# Editing a minibinder against prefoldin subunit 6

The target is prefoldin subunit 6 isoform X1 from *Folsomia candida*.

Target sequence: MQSAKEIEAMQNKFHAELEKFKIAQKKSEKLVRLNSQLETQLHENEMVKEELGFCKEDARVFKLVGDVLVPQSLTEARSNVVRRIEYIQNESKRNTELINTNKTELVGLRDSVTALEQELQKTQQASKVQ

Starting binder sequence: SAAENLIGRGERLIRNNPELTEEEVALLRAIIEAAENGDPEGVARFGAEFNEAMEIYKERPPIARIDARVDPDGRLHVVVTIYADGPPTPIELR

The two are predicted to dock like this:
Amino acid sequence: MQSAKEIEAMQNKFHAELEKFKIAQKKSEKLVRLNSQLETQLHENEMVKEELGFCKEDARVFKLVGDVLVPQSLTEARSNVVRRIEYIQNESKRNTELINTNKTELVGLRDSVTALEQELQKTQQASKVQ
Amino acid sequence: SAAENLIGRGERLIRNNPELTEEEVALLRAIIEAAENGDPEGVARFGAEFNEAMEIYKERPPIARIDARVDPDGRLHVVVTIYADGPPTPIELR
């Protein structure tokens, strides 16, 4: 009676920790995909910045709004791409910090799940001997 | 000139984008060669082929587009579009 309730409580605790681990793992996978997307976006915007740097003062530069090309001043275009690059770089730094923090959390949760599984097995074996 | 400008931009596209397919690189080199040889009709033809190759390749978002035409007096008009996250950046070459 008391032993069966102890095993059930341990099973519930094990399942709760396992669910936390699954959530953290999914979050880690999302963060890694986002980091890859940010790297691609950074490369694309660095390329635009470089190409705008080779424009002469009389160059005609546009932006696409819906399906319409809207003229854009070269100074404004250069300023906009610099701001986009800075935003992407900051997001990449923040995302990398989150990845590292989440890795630490995953290690802790894995250790907790493993410890609970081992303790559960030992308690189940001990109750069978009695 | 538009041709000289295009040569530089074509070379940078090749250098900066190792993910370009062999066909896309070959077409960019053909555009550059046509521009170097003063062949605006070649630029227009290979530009159209490059745009089609870029559009047909679905394993990656498009990187660039080269819209070239030759007017009745033989002048080359080129707009190079650089794709990025956000609005594309079309640049008229001079």
């Amino acid at each position: 009676m008391q032993s069966a309730k102890e095993i059930e409580a341990m099973q519930n605790k094990f399942h709760a920790e396992l669910e936390k681990f699954k959530i953290a793992q999914k979050k880690s996978e999302k963060l890694v995909r986002l980091n890859s997307q940010l790297e691609t976006q950074l490369h694309e915007n660095e390329m635009v910045k470089e190409e705008l740097g080779f424009c002469k003062e009389d160059a005609r530069v546009f932006k696409l709004v819906g399906d319409v090309l809207v003229p854009q001043s070269l100074t404004e275009a250069r300023s906009n791409v610099v701001r986009r690059i800075e935003y992407i770089q900051n997001e990449s730094k923040r995302n990398t910090e989150l990845i590292n923090t989440n890795k630490t959390e995953l290690v802790g949760l894995r250790d907790s799940v493993t410890a609970l599984e081992q303790e559960l097995q030992k308690t189940q074996q001990a109750s069978k001997v009695q | 000139s538009a041709a000289e400008n295009l040569i530089g931009r074509g070379e940078r596209l090749i250098r900066n984008n190792p993910e370009l397919t062999e066909e896309e690189v070959a077409l960019l080199r053909a555009i550059i060669e046509a521009a170097e040889n003063g062949d605006p009709e070649g630029v227009a033809r290979f530009g159209a082929e490059f745009n089609e190759a870029m559009e047909i390749y679905k394993e990656r978002p498009p990187i660039a587009r080269i819209d070239a035409r030759v007017d009745p007096d033989g002048r080359l008009h080129v707009v190079v579009t650089i794709y990025a996250d956000g609005p594309p950046t079309p640049i008229e070459l001079r």

Every structure and every effect on binding described here is computed, not measured.

## 1. D85G

What do we expect D85G to do to binding? It probably diminishes it. Asp85, in a binder loop, rests against the target's Gln41 and makes a backbone hydrogen bond with its Glu44. Glycine keeps neither contact and only grazes Glu44 and Asn45. Removing the side chain may leave the loop too flexible to stay seated. The starting design remains our template, the running best on which each edit is made.

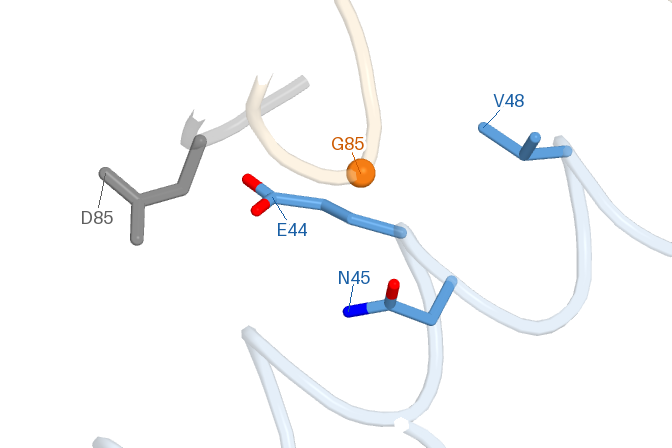
D85G near target Glu44, Asn45 and Val48, with the old binder laid onto the new pose, the old side chain gray, the new residue orange and target residues blue. Each close-up shows one of several predicted models, with close polar atoms joined by dashes; the description keeps to bonds found in a majority of the models.

## 2. A84V

Is binding preserved, improved or reduced by A84V? It is predicted to be greatly reduced. The binder's Ala84, in the same loop, lies against target Glu44. With valine, no reliable placement of the binder emerges, so we can only infer that a branched side chain is too bulky here. We keep alanine.

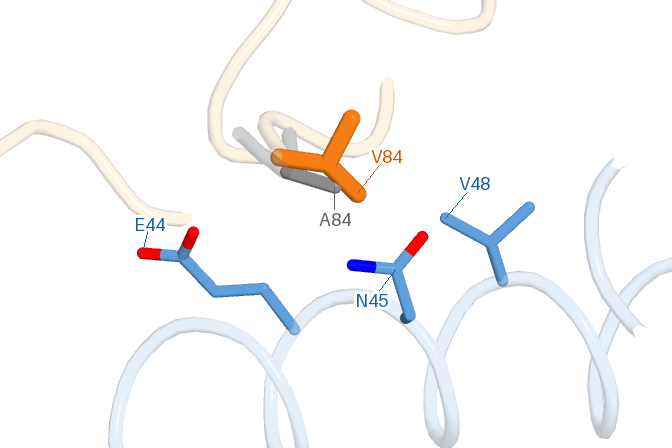
A84V beside target Glu44, Asn45 and Val48.

## 3. V79L

Would you say V79L pushes affinity up or down? Up, by prediction. Val79, on the binder's second strand, has no consistent contact with the target. Leucine reaches the target's Phe62, and binder Ile91 gains a contact with target Leu52. The longer nonpolar side chain plausibly fills space beside the aromatic ring. This design becomes the template.

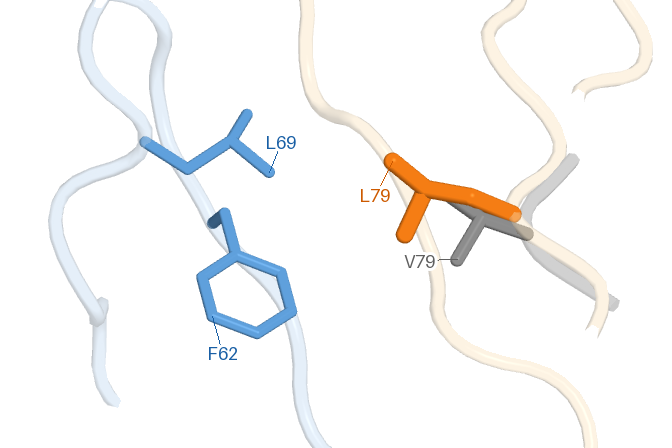
V79L with target Phe62 and Leu69.

## 4. R12Y

What is the likely outcome of R12Y? We expect much weaker binding. From the binder's first helix, Arg12 forms a salt bridge with target Glu51 and leans on target Phe54. Tyrosine could in principle meet that ring, but it has no positive charge to offer the glutamate. That loss is a likely cause, although the new complex is too uncertain to inspect. Arg12 stays.

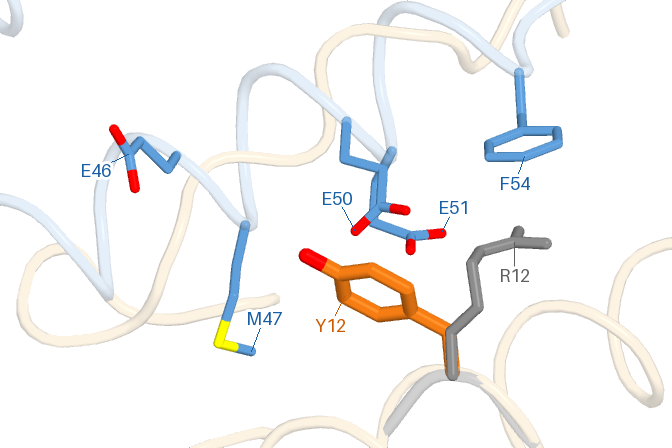
R12Y laid onto the template's pose, near target Met47, Glu50, Glu51 and Phe54.

## 5. Y83K

Does Y83K preserve, improve or reduce binding? The prediction is a reduction. Tyr83, in a binder loop, only brushes target Glu44, whereas lysine lies against it and forms a salt bridge. Elsewhere, binder Ile91 loses touch with target Val61. These contacts do not clearly explain the decline, but they show that adding a salt bridge need not help. The template is unchanged.

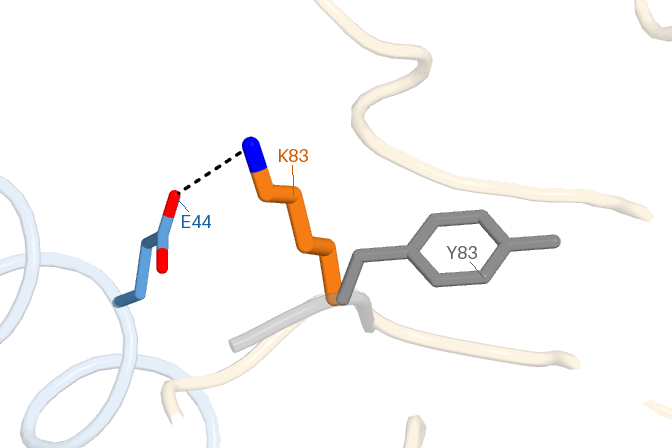
Y83K next to target Glu44.

## 6. R12F

Which way does R12F move affinity? Sharply down, as computed. Phenylalanine cannot reproduce the salt bridge from binder Arg12 to target Glu51, and again the binder finds no convincing position. Both aromatic replacements fare badly, which suggests that a ring near target Phe54 is no substitute for arginine's charge and reach. We retain arginine.

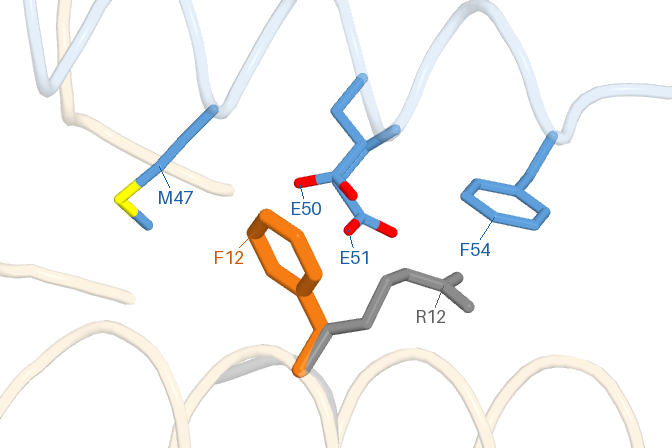
R12F laid onto the template's pose, near target Glu50, Glu51 and Phe54.

## 7. V43L

What should we expect from V43L? Probably a large loss of binding. Val43, in the binder's third helix, makes no stable target contact, and the leucine design gives no trustworthy complex. Contacts therefore cannot explain the result; perhaps the larger side chain disturbs the binder's own fold. The edit is dropped.

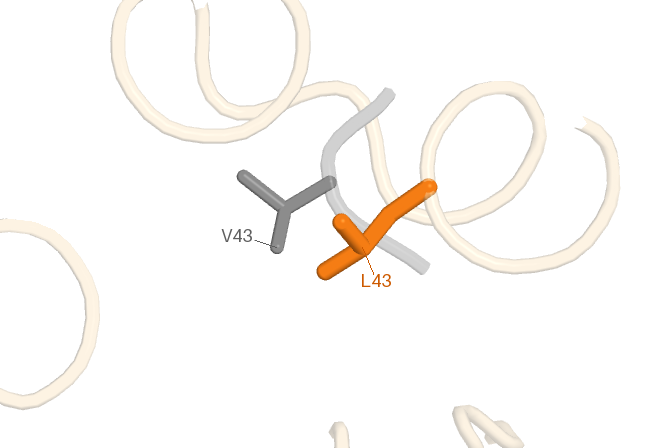
V43L, with no target residue near enough to be drawn.

## 8. R9F

After R9F, is binding preserved, improved or reduced? Predicted binding improves. Arg9, on the binder's first helix, makes a salt bridge with target Glu51 and a hydrogen bond to its backbone. Phenylalanine trades both for packing against that residue, while binder Asp85 loses a hydrogen bond to target Gln41.

Since binder Arg12 also pairs with Glu51, a second positive charge may be worth less than a ring covering the glutamate's nonpolar stem. The template now carries V79L+R9F.

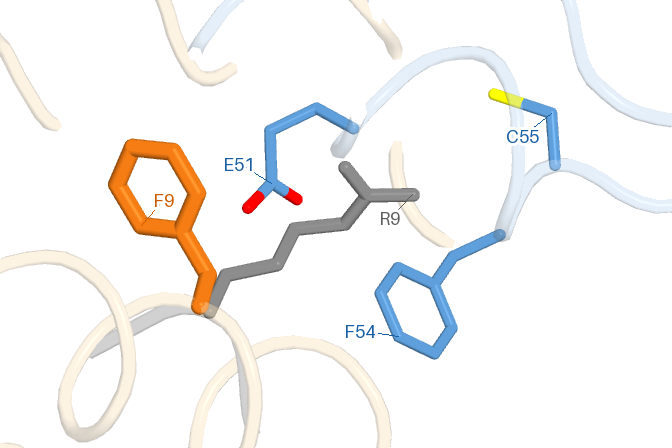
R9F with target Glu51, Phe54 and Cys55.

## 9. P90V

Does P90V send affinity up or down? The modelled affinity goes up. Pro90, on the binder's third strand, shares a backbone hydrogen bond with target Phe62 and touches Phe62, Lys63, Leu64 and Leu69. Valine keeps the bond and the packing with Phe62 and Leu69.

Other contacts shift too. Binder Asp85 gains a salt bridge with target Arg84, and binder Thr89 meets target Val48, while binder Asn17, Leu79 and Ile91 ease away from target Met47, Phe62 and Val61, respectively. Valine suits a β-strand far better than proline does, so a more regular strand may be the benefit. P90V joins the template.

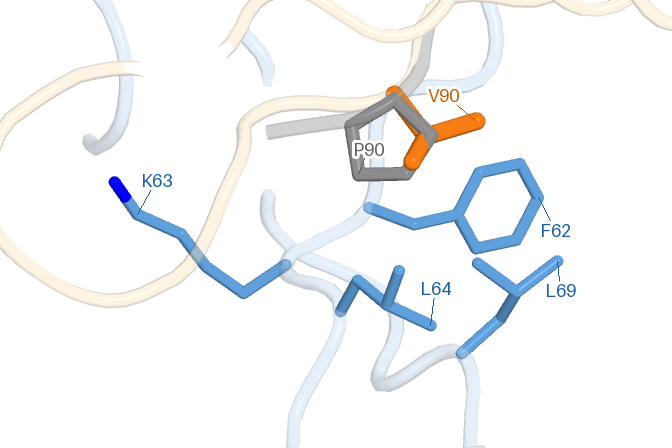
P90V among target Phe62, Lys63, Leu64 and Leu69.

## 10. R94M

What outcome would you expect for R94M? Binding is predicted to stay about the same. The binder's terminal Arg94 sits close to another positive charge, target Arg60. Methionine removes that pairing and just skims target Asp58. Repulsion at a chain end may cost little, since the residue can presumably move aside. The template keeps Arg94.

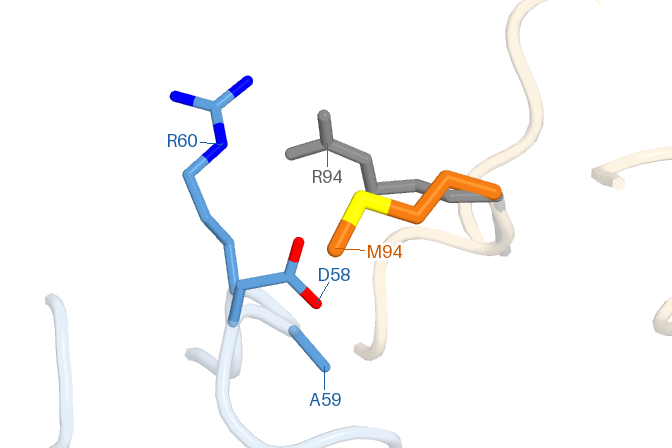
R94M near target Asp58, Ala59 and Arg60.

## 11. N16R

Is binding improved, reduced or preserved with N16R? Roughly preserved, the prediction says. Asn16, on the binder's first helix, has a backbone hydrogen bond with target His43 and a further hydrogen bond to Glu50. Arginine keeps the first, makes a salt bridge with Glu50 and lies along target Met47. The cost of fixing a long, flexible side chain may cancel those gains. We stay with asparagine.

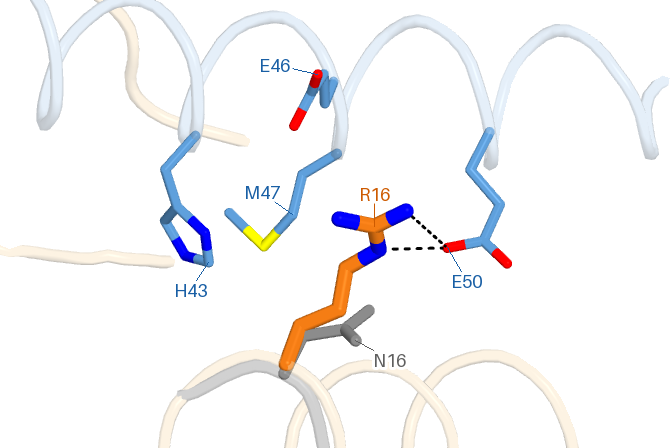
N16R with target His43, Glu46, Met47 and Glu50.

## 12. D85Y

In your view, does D85Y raise or lower affinity? Neither, it seems from the computation. Binder Asp85 now has a salt bridge with target Arg84, but also sits near the like charge of target Glu44. Tyrosine removes both attraction and repulsion, still rests on target Gln41, and makes backbone hydrogen bonds with Glu44 and Asn45. Binder Asn17 also regains target Met47.

Set beside glycine, this suggests that packing and backbone bonding matter more here than charge. The template stands.

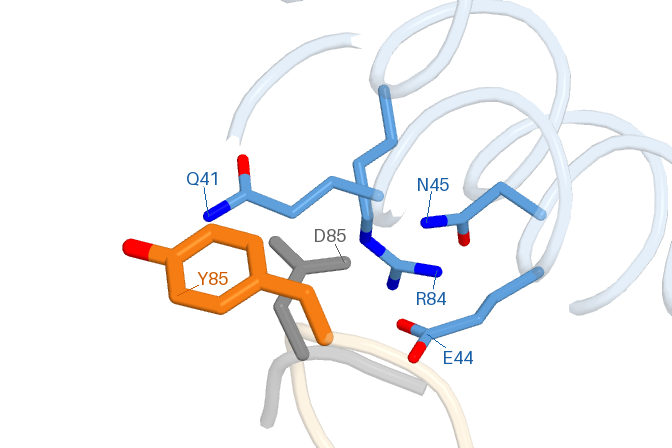
D85Y among target Gln41, Glu44, Asn45 and Arg84.

## 13. P88H

What is P88H expected to do? It probably leaves binding much as it is. Histidine, like the proline in this binder loop, touches target Leu64 and bonds to it backbone to backbone, an interaction that need not depend on the side chain. Binder Asp85 loses its bonds to target Asn45 and Arg84 but escapes the charge of Glu44, perhaps an even trade. We keep proline.

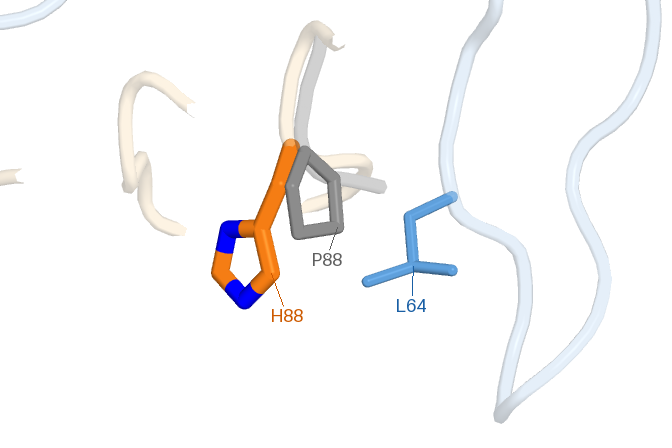
P88H beside target Leu64.

## 14. L79F

Will L79F improve binding, reduce it or preserve it? It is predicted to preserve it. In the current template, binder Leu79 only grazes target Phe62 and Leu69. Phenylalanine settles against Phe62, and binder Pro87 and Thr89 gain hydrogen bonds with target Lys63. Why these additions bring no clear benefit is not evident from the contacts. Leucine remains.

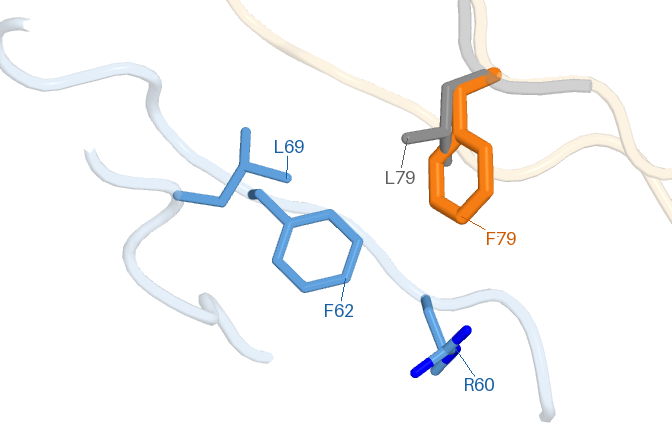
L79F with target Arg60, Phe62 and Leu69.

## 15. A84G

Does affinity rise or fall with A84G? The computed affinity hardly moves. Glycine gives up most of alanine's contact with target Glu44. Binder Asp85 swaps a hydrogen bond with target Asn45 for one with Gln41, and binder Thr89 gains one with target Lys63. Recalling valine, we can infer that this position tolerates losing bulk much better than gaining it. Alanine stays in the template.

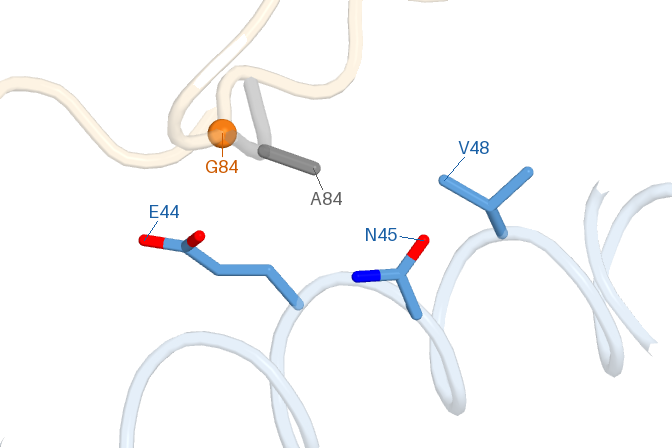
A84G beside target Glu44, Asn45 and Val48.

## 16. P88T

What do you expect of P88T? Predicted binding is about unchanged. Threonine retains proline's packing and backbone hydrogen bond with target Leu64, while binder Asp85 exchanges target Asn45 for Gln41 as a hydrogen-bond partner. As with histidine, the backbone seems to matter more than the side chain's identity. The edit is not carried forward.

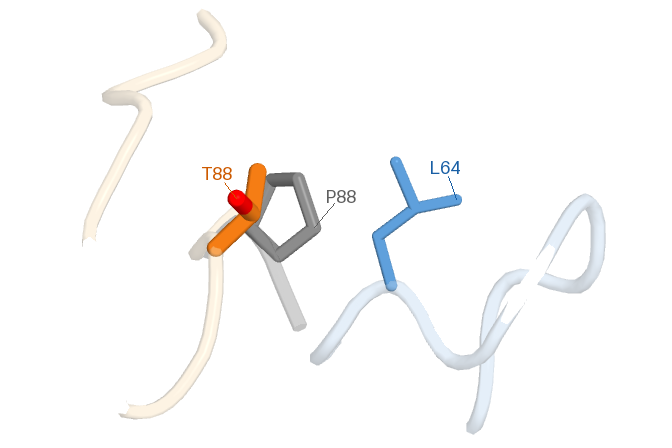
P88T next to target Leu64.

## What this target wants from a binder

The best design overall is design 9, R9F+V79L+P90V. It is predicted to bind far better than the start, and its interface is modelled with confidence.

Its sequence: SAAENLIGFGERLIRNNPELTEEEVALLRAIIEAAENGDPEGVARFGAEFNEAMEIYKERPPIARIDARVDPDGRLHVLVTIYADGPPTVIELR

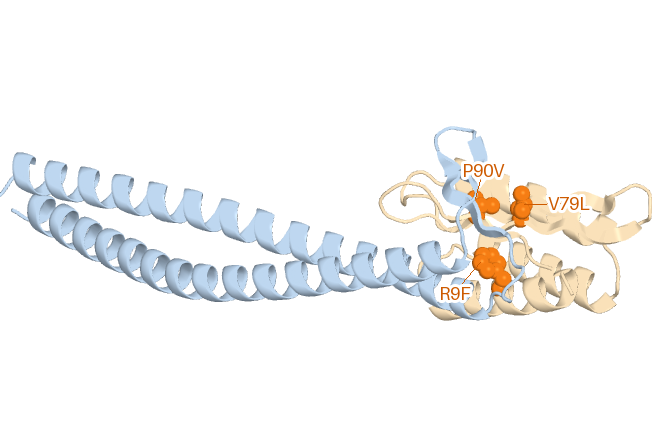
The whole final complex, with the target pale blue, the binder pale orange and the side chains of R9F+V79L+P90V as orange spheres.

The predictions favor a first helix that brings positive charge to the target's Glu50 and Glu51, through binder Arg15 and Arg12, with phenylalanine at position 9 adding packing. They also favor backbone pairing from binder positions 88, 90 and 92 to target Leu64, Phe62 and Arg60. Nonpolar side chains accompany that pairing: a strand-friendly valine at 90, leucine or phenylalanine at 79, and the unedited Ile82 and Ile91 against the target's helix.

In the binder's loop, the predictions favor a small residue at 84 and a side chain at 85 that reaches target Gln41, as aspartate and tyrosine both do. Binder positions 16, 88 and 94 accept the replacements tried. The changes to avoid, by prediction, are glycine at 85, lysine at 83 and, above all, an aromatic ring in place of Arg12, valine at 84 or leucine at 43.